Engineer: The target is a RelE/ParE family toxin from a type II toxin-antitoxin system of Pseudomonadota, and the binder is a nanobody.

Target: MSYELVFDPRALKEWRKLGETIKVQLKKKLFEVLKNPKIEANRLREFPNCYKIKLRTSGYRLIYQVQDEKVTVFVIAIGQRDSEKVYKNTQKRIGTY

Starting design: EVQLVESGGGLVQPGGSLRLSCAASGFTVSSYEMSWVRQAPGKGLEWIGRISKSGTLDYNPSLKSLVTISRDNSKNTLYLQMNSLRAEDTATYYCARLSEEGGVLRIIWGQGTTVTVSS

Backbone model:
């Protein structure tokens, strides 16, 4: 059974600002992880059960948390190669959960 | 109740063609982005392509020459045309609806239809 995909409201605002091409590329990768979202190579050790998706050419990063009890891939933050901003947003948002 | 029911799968010989259907109920198919996704035995999900609300098509580059997505709004149905099928195209094929509401991006899946490409 695949995981449900849910966005933090602030991440949804970041998503809405993306160009359609970037959205399609991120959707492709999100769809492809929904059955097995715990990909160790993409794990972020700083945050519990968090993983990243990166788009190599455009430099976008998407951070999600796997919430096993809810069977949910929870998108926390989206941002470009300024990884400090996307990680700072992730840290801030996780603290409010 | 929102539902997606795929059909049209079955056994087909290599080089053959097949059209899959995804009948939608509980919503209007042209009001949402719709996608096709497949899963080969023992493998992960592979995105095939999507059609936007306005009718814009985007395909997985590796499958682009082999597939065509369309919809028939009078039948509230999404289609996947597949040509020049090979054994590696053996998979369960799913349609999916994407929507945004209330700070949530939701995906609703069909049950899938199985395509087997074999001589």
């Amino acid at each position: 059974m695949s995981y449900e995909l849910v966005f933090d409201p602030r991440a949804l605002k970041e998503w809405r600002k993306l160009g359609e091409t970037i959205k399609v590329q991120l959707k492709k990768k999100l769809f492809e992880v929904l059955k097995n979202p715990k990909i160790e190579a993409n794990r972020l050790r700083e945050f519990p059960n968090c993983y990243k998706i990166k788009l190599r050419t455009s430099g976008y990063r998407l951070i999600y948390q796997v919430q096993d009890e809810k069977v949910t891939v929870f998108v926390i933050a989206i941002g470009q190669r300024d990884s400090e901003k996307v990680y700072k947003n992730t840290q801030k948002r996780i603290g409010t959960y | 109740e929102v539902q997606l029911v795929e059909s049209g799968g079955g056994l087909v010989q290599p080089g053959g063609s097949l059209r899959l259907s995804c009948a939608a109920s509980g919503f209007t198919v042209s009001s949402y982005e719709m996608s096709w996704v497949r899963q080969a035995p023992g493998k992960g999900l592979e995105w095939i392509g999507r059609i936007s609300k306005s009718g814009t098509l985007d395909y997985n580059p590796s499958l682009k020459s082999l597939v065509t997505i369309s919809r028939d709004n009078s039948k509230n149905t999404l289609y996947l045309q597949m040509n020049s099928l090979r054994a590696e195209d053996t998979a369960t094929y799913y349609c999916a609806r994407l929507s945004e509401e209330g700070g949530v991006l939701r995906i609703i899946w069909g049950q899938g239809t199985t395509v087997t490409v074999s001589s």

How does the nanobody sit?

Analyst: All structures and binding outcomes here are computed predictions, not measurements. Numbering is sequential along each chain, not by an antibody scheme.

The binder's CDR3 runs beside the target strand from Glu4 to Phe7. Binder residues Val37, Trp47, Ala96, Leu98, Ile107 and Trp109 gather around Phe31 on a target helix. The binder's Glu33 and Arg50 form salt bridges with target Lys27 and Glu20 respectively, while its Gln39 and Leu45 rest against target Lys35.

Engineer: Binder Glu100, in CDR3, hydrogen-bonds to target Trp15 and forms a salt bridge with Arg16. What does Glu100 to Ile do?

Analyst: Predicted affinity falls, so the starting design remains the baseline. The variant has no reliable placement, perhaps because isoleucine can make neither polar interaction.

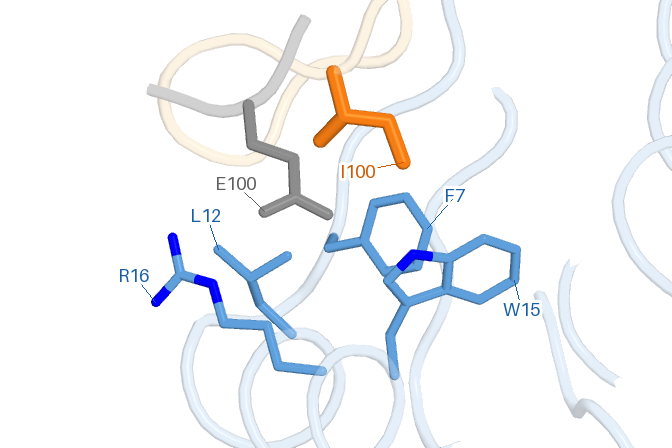
Glu100 to Ile, with the old side chain gray, the new one orange, and target Phe7, Leu12, Trp15 and Arg16 blue. Only one of the repeated predictions is pictured each time, with dashes for its possible hydrogen bonds; some don't hold up in repeat predictions, and the text doesn't count them.

Engineer: What about Glu100 to Ile together with Glu101 to Arg and Gly103 to Asn? Glu101 has no lasting contact, and Gly103 grazes target Phe7, Pro9 and Leu12.

Analyst: Predicted affinity rises, and all three enter the baseline. Ile100 lies against target Trp15, while Asn103 rests on target Phe7 and hydrogen-bonds to its backbone. Arg101 finds no steady partner, and binder Ser35 now meets target Phe31. Since Ile100 alone fared worse, Asn103 may be anchoring the loop, though this variant doesn't isolate it.

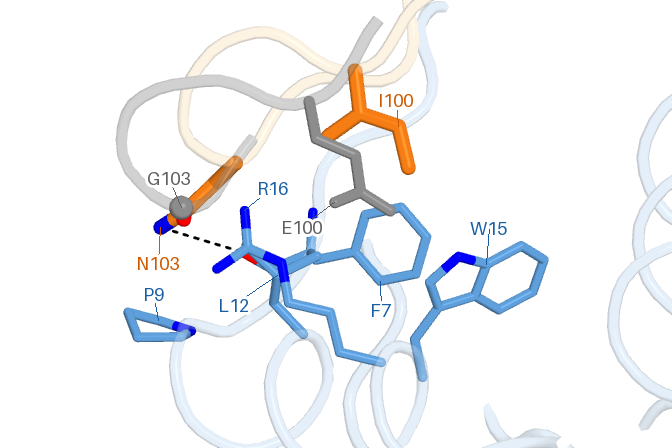
Gly103 to Asn and Glu100 to Ile, with target Phe7, Pro9, Leu12, Trp15 and Arg16.

Engineer: In this baseline, CDR3's Leu105 touches target Leu5, and their backbones share a hydrogen bond. How does Leu105 to Val fare?

Analyst: Predicted affinity falls sharply, and the binding geometry is uncertain. The shorter, beta-branched valine may fit this strand less well than leucine.

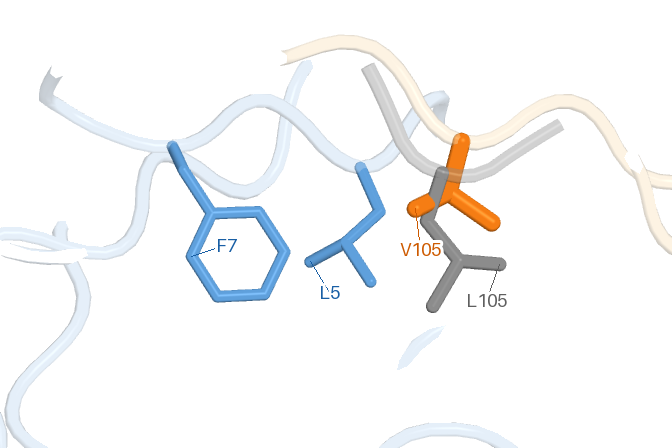
Leu105 to Val beside target Leu5 and Phe7.

Engineer: Take Asp58 to Trp, Gly102 to Asp and Asn103 to Asp. Asp58, in CDR2, contacts target Val24, Gly102 skims target Leu12 and Arg16, and Asn103 bonds to target Phe7.

Analyst: There is a large fall in predicted affinity, with no dependable structure to explain it. Bulk at 58 or the cost of burying new carboxylates could contribute.

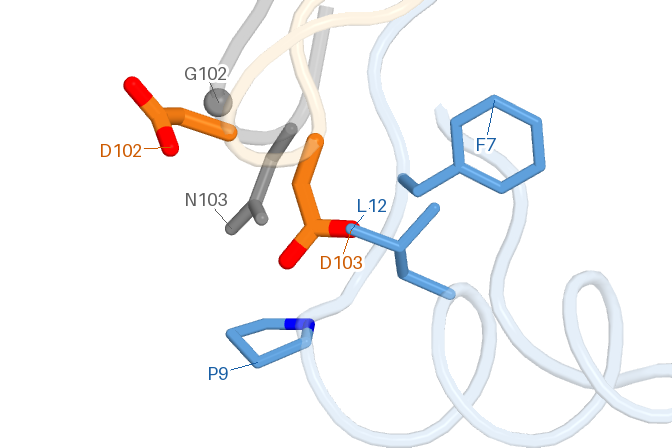
Asn103 to Asp and Gly102 to Asp, overlaid on the baseline pose near target Phe7, Pro9 and Leu12.

Engineer: Leu98, early in CDR3, leans on target Phe31. What comes of Leu98 to Ser?

Analyst: Predicted affinity rises, and Ser98 joins the baseline. Serine only brushes target Lys27 and Phe31. Binder Ser35 leaves Phe31, and binder Glu33 loses its close fit against Lys27 but keeps the salt bridge. Binder Arg50 is also no longer near that lysine, so a smaller residue may let the interface settle with less repulsion.

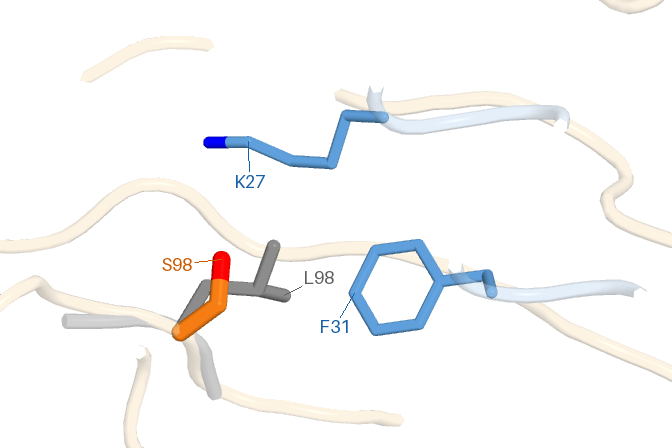
Leu98 to Ser next to target Lys27 and Phe31.

Engineer: And Asp58 to Gly, Ser98 to Gly and Asn103 to His? Asp58 touches target Val24, Ser98 has those light contacts, and Asn103 now meets target Pro9 while bonding to Phe7.

Analyst: Predicted affinity falls steeply, and the nanobody cannot be placed with confidence. The glycines may loosen the binder, or histidine may fit poorly, but the effects can't be separated.

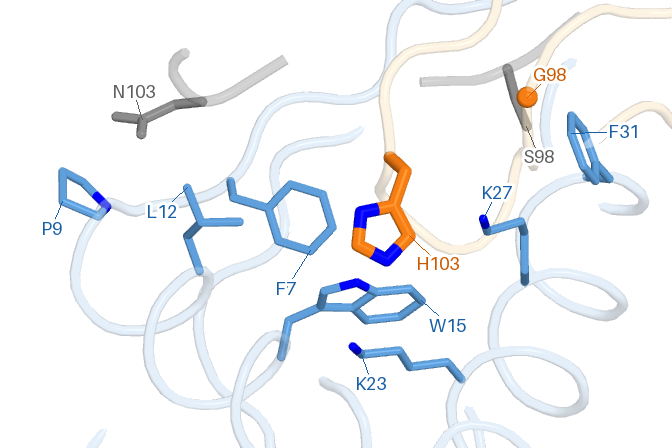
Asn103 to His and Ser98 to Gly, superimposed on the baseline pose, with target residues including Phe7, Pro9, Lys27 and Phe31.

Engineer: Leu57 in CDR2 makes no consistent contact with the target. What happens with Leu57 to Thr?

Analyst: Predicted affinity is about unchanged, and the baseline keeps leucine. Threonine doesn't engage the target either, which probably explains it.

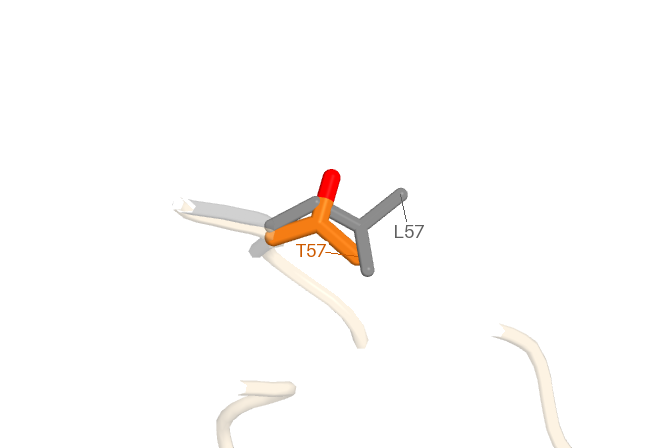
Leu57 to Thr, with no target residue near enough to draw.

Engineer: What about Asn103 to Gly, restoring the starting residue where asparagine meets target Phe7 and Pro9?

Analyst: That brings a large fall in predicted affinity. The backbone bond to Phe7 survives, but the Pro9 contact goes. Binder Ile100 trades target Leu12 for Phe7, and binder Gln39 and Leu45 no longer rest against target Lys35. This single substitution shows that Asn103 matters in this baseline, possibly by holding the loop in a shape that seats the wider interface.

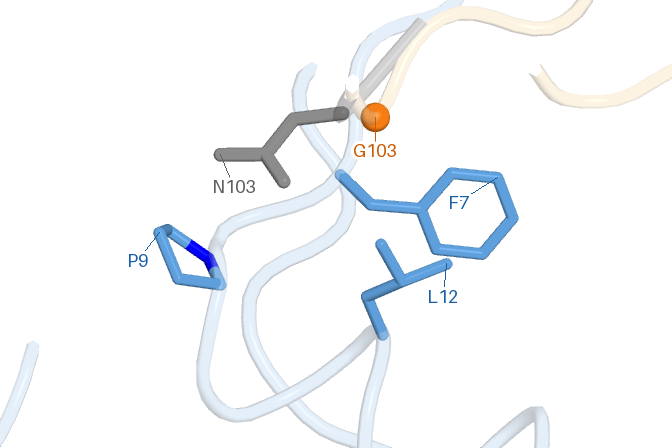
Asn103 to Gly near target Phe7, Pro9 and Leu12.

Engineer: Leu105 still lies along target Leu5. How about Leu105 to Asn?

Analyst: Predicted affinity falls far below the baseline, and no trustworthy arrangement emerges. Asparagine is close to leucine in size but polar, which suggests that this spot needs a nonpolar surface as well as the right shape.

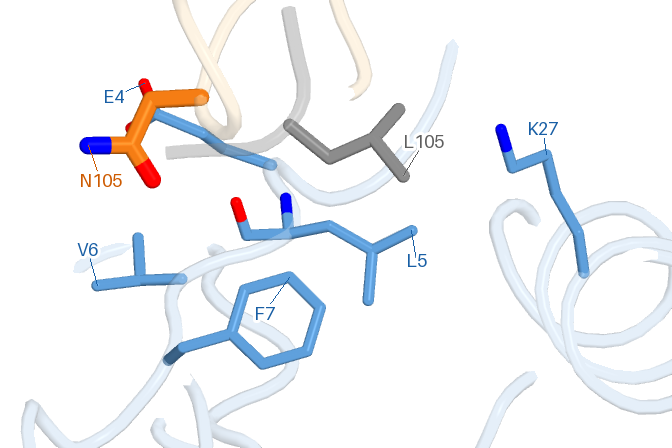
Leu105 to Asn, laid over the baseline pose beside target Glu4 through Phe7 and Lys27.

Engineer: Ser98 sits just within reach of target Lys27 and Phe31. What does Ser98 to Arg give?

Analyst: A steep fall in predicted affinity, with the placement unresolved. A long, positive side chain would plausibly crowd this space and repel Lys27.

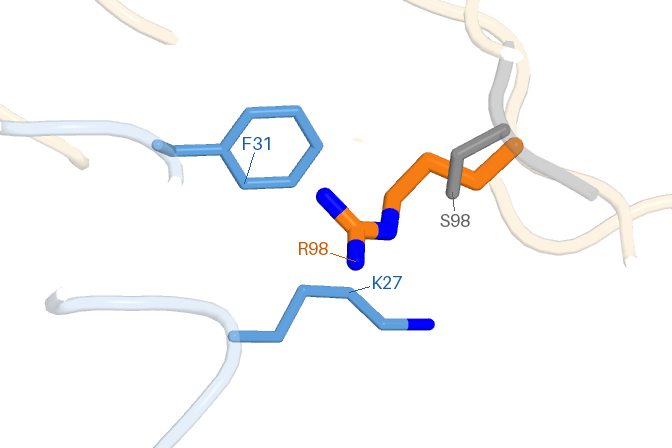
Ser98 to Arg, overlaid on the baseline pose with target Lys27 and Phe31.

Engineer: Val104 in CDR3 nestles against target Glu4 and Val6. What follows from Val104 to Gly?

Analyst: Predicted affinity falls heavily, and the variant's position is unclear. Glycine removes the side chain and favors strand geometry less than valine, so both contact and loop shape probably suffer.

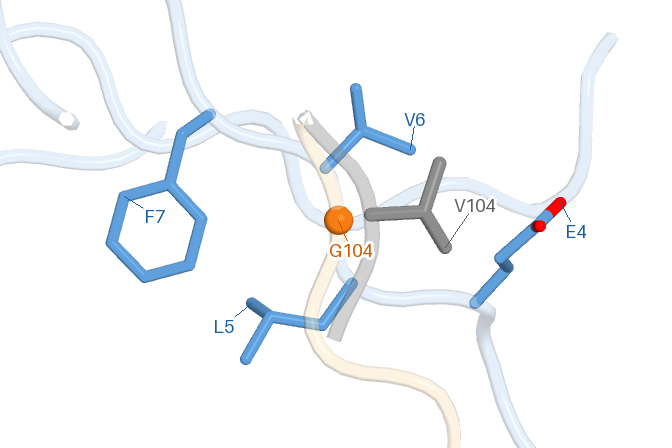
Val104 to Gly alongside target Glu4, Leu5, Val6 and Phe7.

Engineer: Consider Arg50 to Lys, Ser98 to Asp and Leu105 to Val. On the target, CDR2's Arg50 pairs with Glu20, Ser98 grazes Lys27 and Phe31, and Leu105 holds Leu5.

Analyst: Predicted affinity falls. Lys50 keeps the salt bridge, and Val105 keeps target Leu5 while adding Phe7. Asp98 forms a salt bridge with target Lys27, but binder Glu33 loses its own. The nanobody also moves, bringing its Val37 and Leu45 onto target Val24. The new bridge may therefore just replace an existing one, though no single substitution can be blamed.

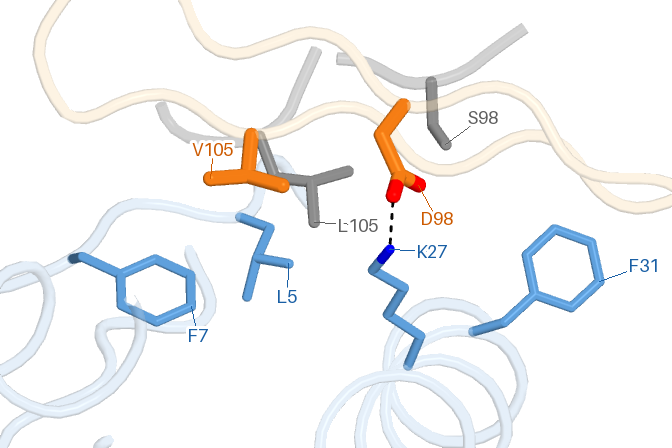
Leu105 to Val and Ser98 to Asp, with target Leu5, Phe7, Lys27 and Phe31.

Engineer: What of Glu33 to Trp, Leu105 to Phe and Ile107 to Phe? Glu33, in CDR1, pairs with target Lys27 near the like-charged Glu20. Leu105 contacts target Leu5, and Ile107 contacts target Phe31.

Analyst: Predicted affinity falls a long way. Trp33 has no stable partner. Phe105 keeps target Leu5 and adds Phe7, while Phe107 leaves target Phe31 for Leu5 and Leu34. The nanobody repositions, losing framework contacts with target Lys28 and Lys35. The new aromatic contacts apparently don't repay those losses and the missing salt bridge.

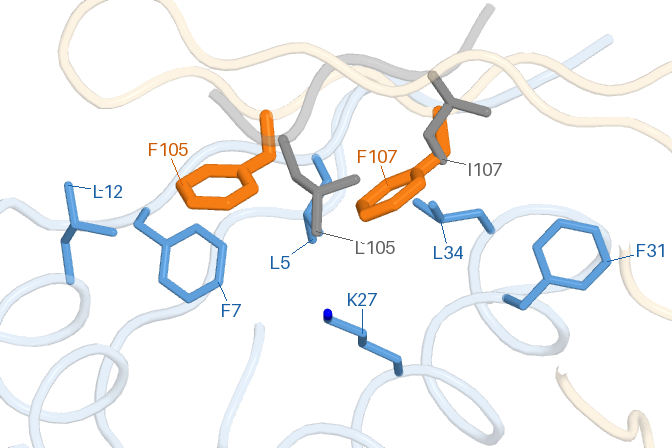
Leu105 to Phe and Ile107 to Phe among target Leu5, Phe7, Leu12, Lys27, Phe31 and Leu34.

Engineer: How do Ser35 to Thr, Asp58 to Arg and Ile100 to Arg fare? Binder Ser35, in CDR1, skims target Phe31, Asp58 touches target Val24, and Ile100 sits against target Leu12 and Trp15.

Analyst: Predicted affinity falls sharply, leaving no credible complex to inspect. Arginine at 100 may suit neither that hydrophobic patch nor nearby target Arg16, but the other substitutions could also contribute.

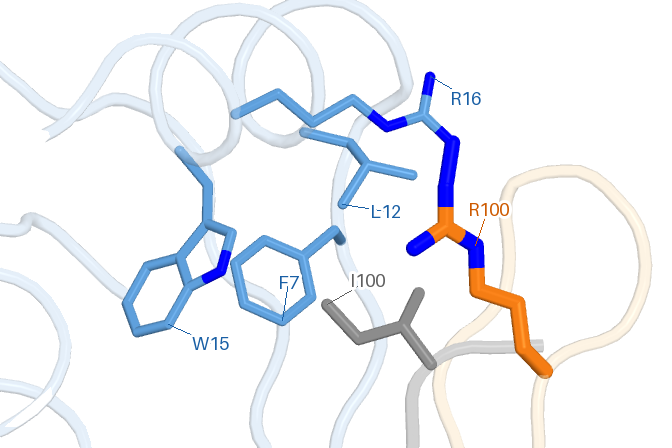
Ile100 to Arg near target Phe7, Leu12, Trp15 and Arg16.

Engineer: And Ile100 to Val, Asn103 to Asp and Leu105 to Tyr? Their target partners are Leu12 and Trp15 for Ile100, Phe7 and Pro9 for Asn103, and Leu5 for Leu105.

Analyst: The fall in predicted affinity is large. Several CDR3 contact points change at once, and without a settled geometry the cause stays open.

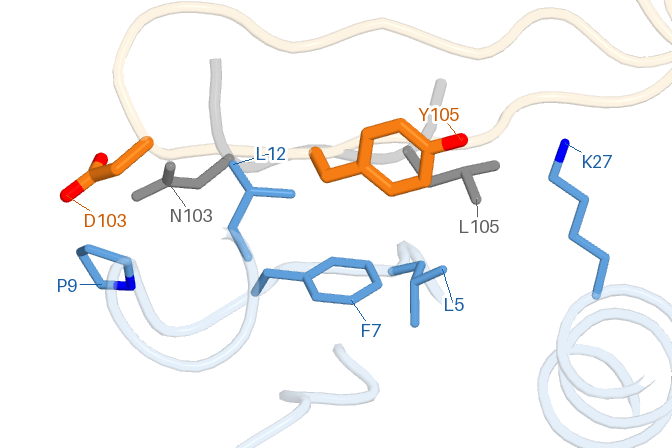
Leu105 to Tyr and Asn103 to Asp, with target Leu5, Phe7, Pro9, Leu12 and Lys27.

Engineer: What about Thr56 to Ser, Ser98 to Glu and Asn103 to Leu? Thr56 in CDR2 has no regular partner, Ser98 brushes target Lys27 and Phe31, and Asn103 meets target Phe7 and Pro9.

Analyst: Here predicted affinity falls. Ser56 stays unengaged, and Leu103 retains both contacts. Glu98 takes over target Lys27 from binder Glu33, and the framework slides onto target Val24. This echoes the Asp98 variant, suggesting that an acid at 98 competes for the lysine and displaces the binder.

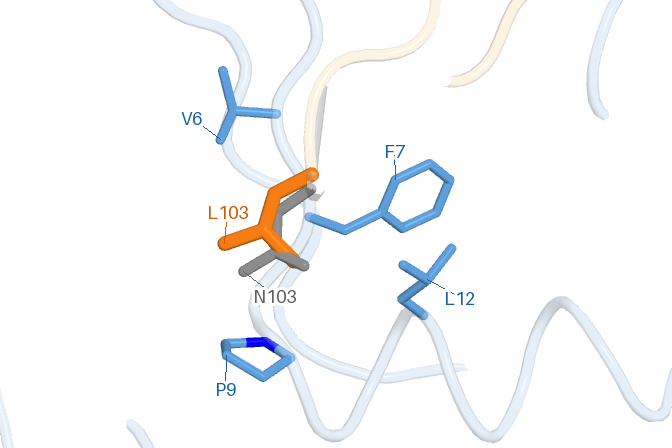
Asn103 to Leu beside target Val6, Phe7, Pro9 and Leu12.

Engineer: Which design comes out best overall?

Analyst: The baseline carrying Leu98 to Ser, Glu100 to Ile, Glu101 to Arg and Gly103 to Asn. Its predicted affinity is far above the starting design's, and its interface is modelled with confidence.

Final design: EVQLVESGGGLVQPGGSLRLSCAASGFTVSSYEMSWVRQAPGKGLEWIGRISKSGTLDYNPSLKSLVTISRDNSKNTLYLQMNSLRAEDTATYYCARSSIRGNVLRIIWGQGTTVTVSS

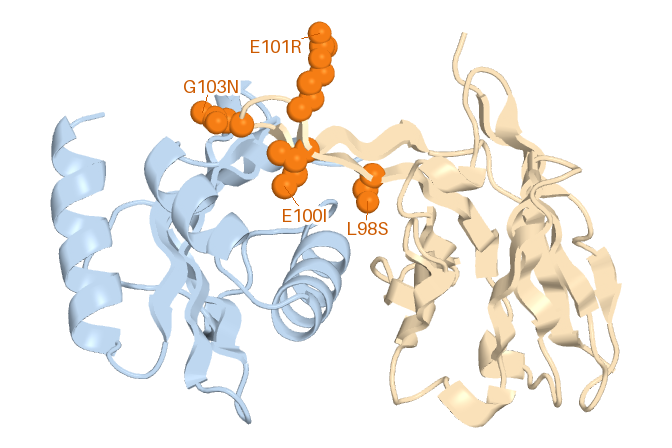
The whole final complex, with the target pale blue, the binder pale orange and side chains that differ from the start as orange spheres.

Engineer: So what does this target want from a binder?

Analyst: The predictions favor a CDR3 that pairs backbone to backbone with target Leu5 and Phe7. Single substitutions support asparagine at binder position 103, valine at 104 and leucine at 105, along with a small, neutral serine at 98. Hydrophobic Ile100 covers target Leu12 and Trp15, though it was favored only in combination.

The best model also surrounds target Phe31 with nonpolar Trp47, Ile107 and Trp109, sets Gln39 and Leu45 against target Lys35, and pairs Glu33 and Arg50 with target Lys27 and Glu20. None of those binder positions was varied alone.

The predictions disfavor glycine at 103 or 104, valine or asparagine at 105, and arginine at 98. Less directly, they argue against acids at 98 and added aromatic bulk, since those variants gain local contacts but move the nanobody out of its favored position.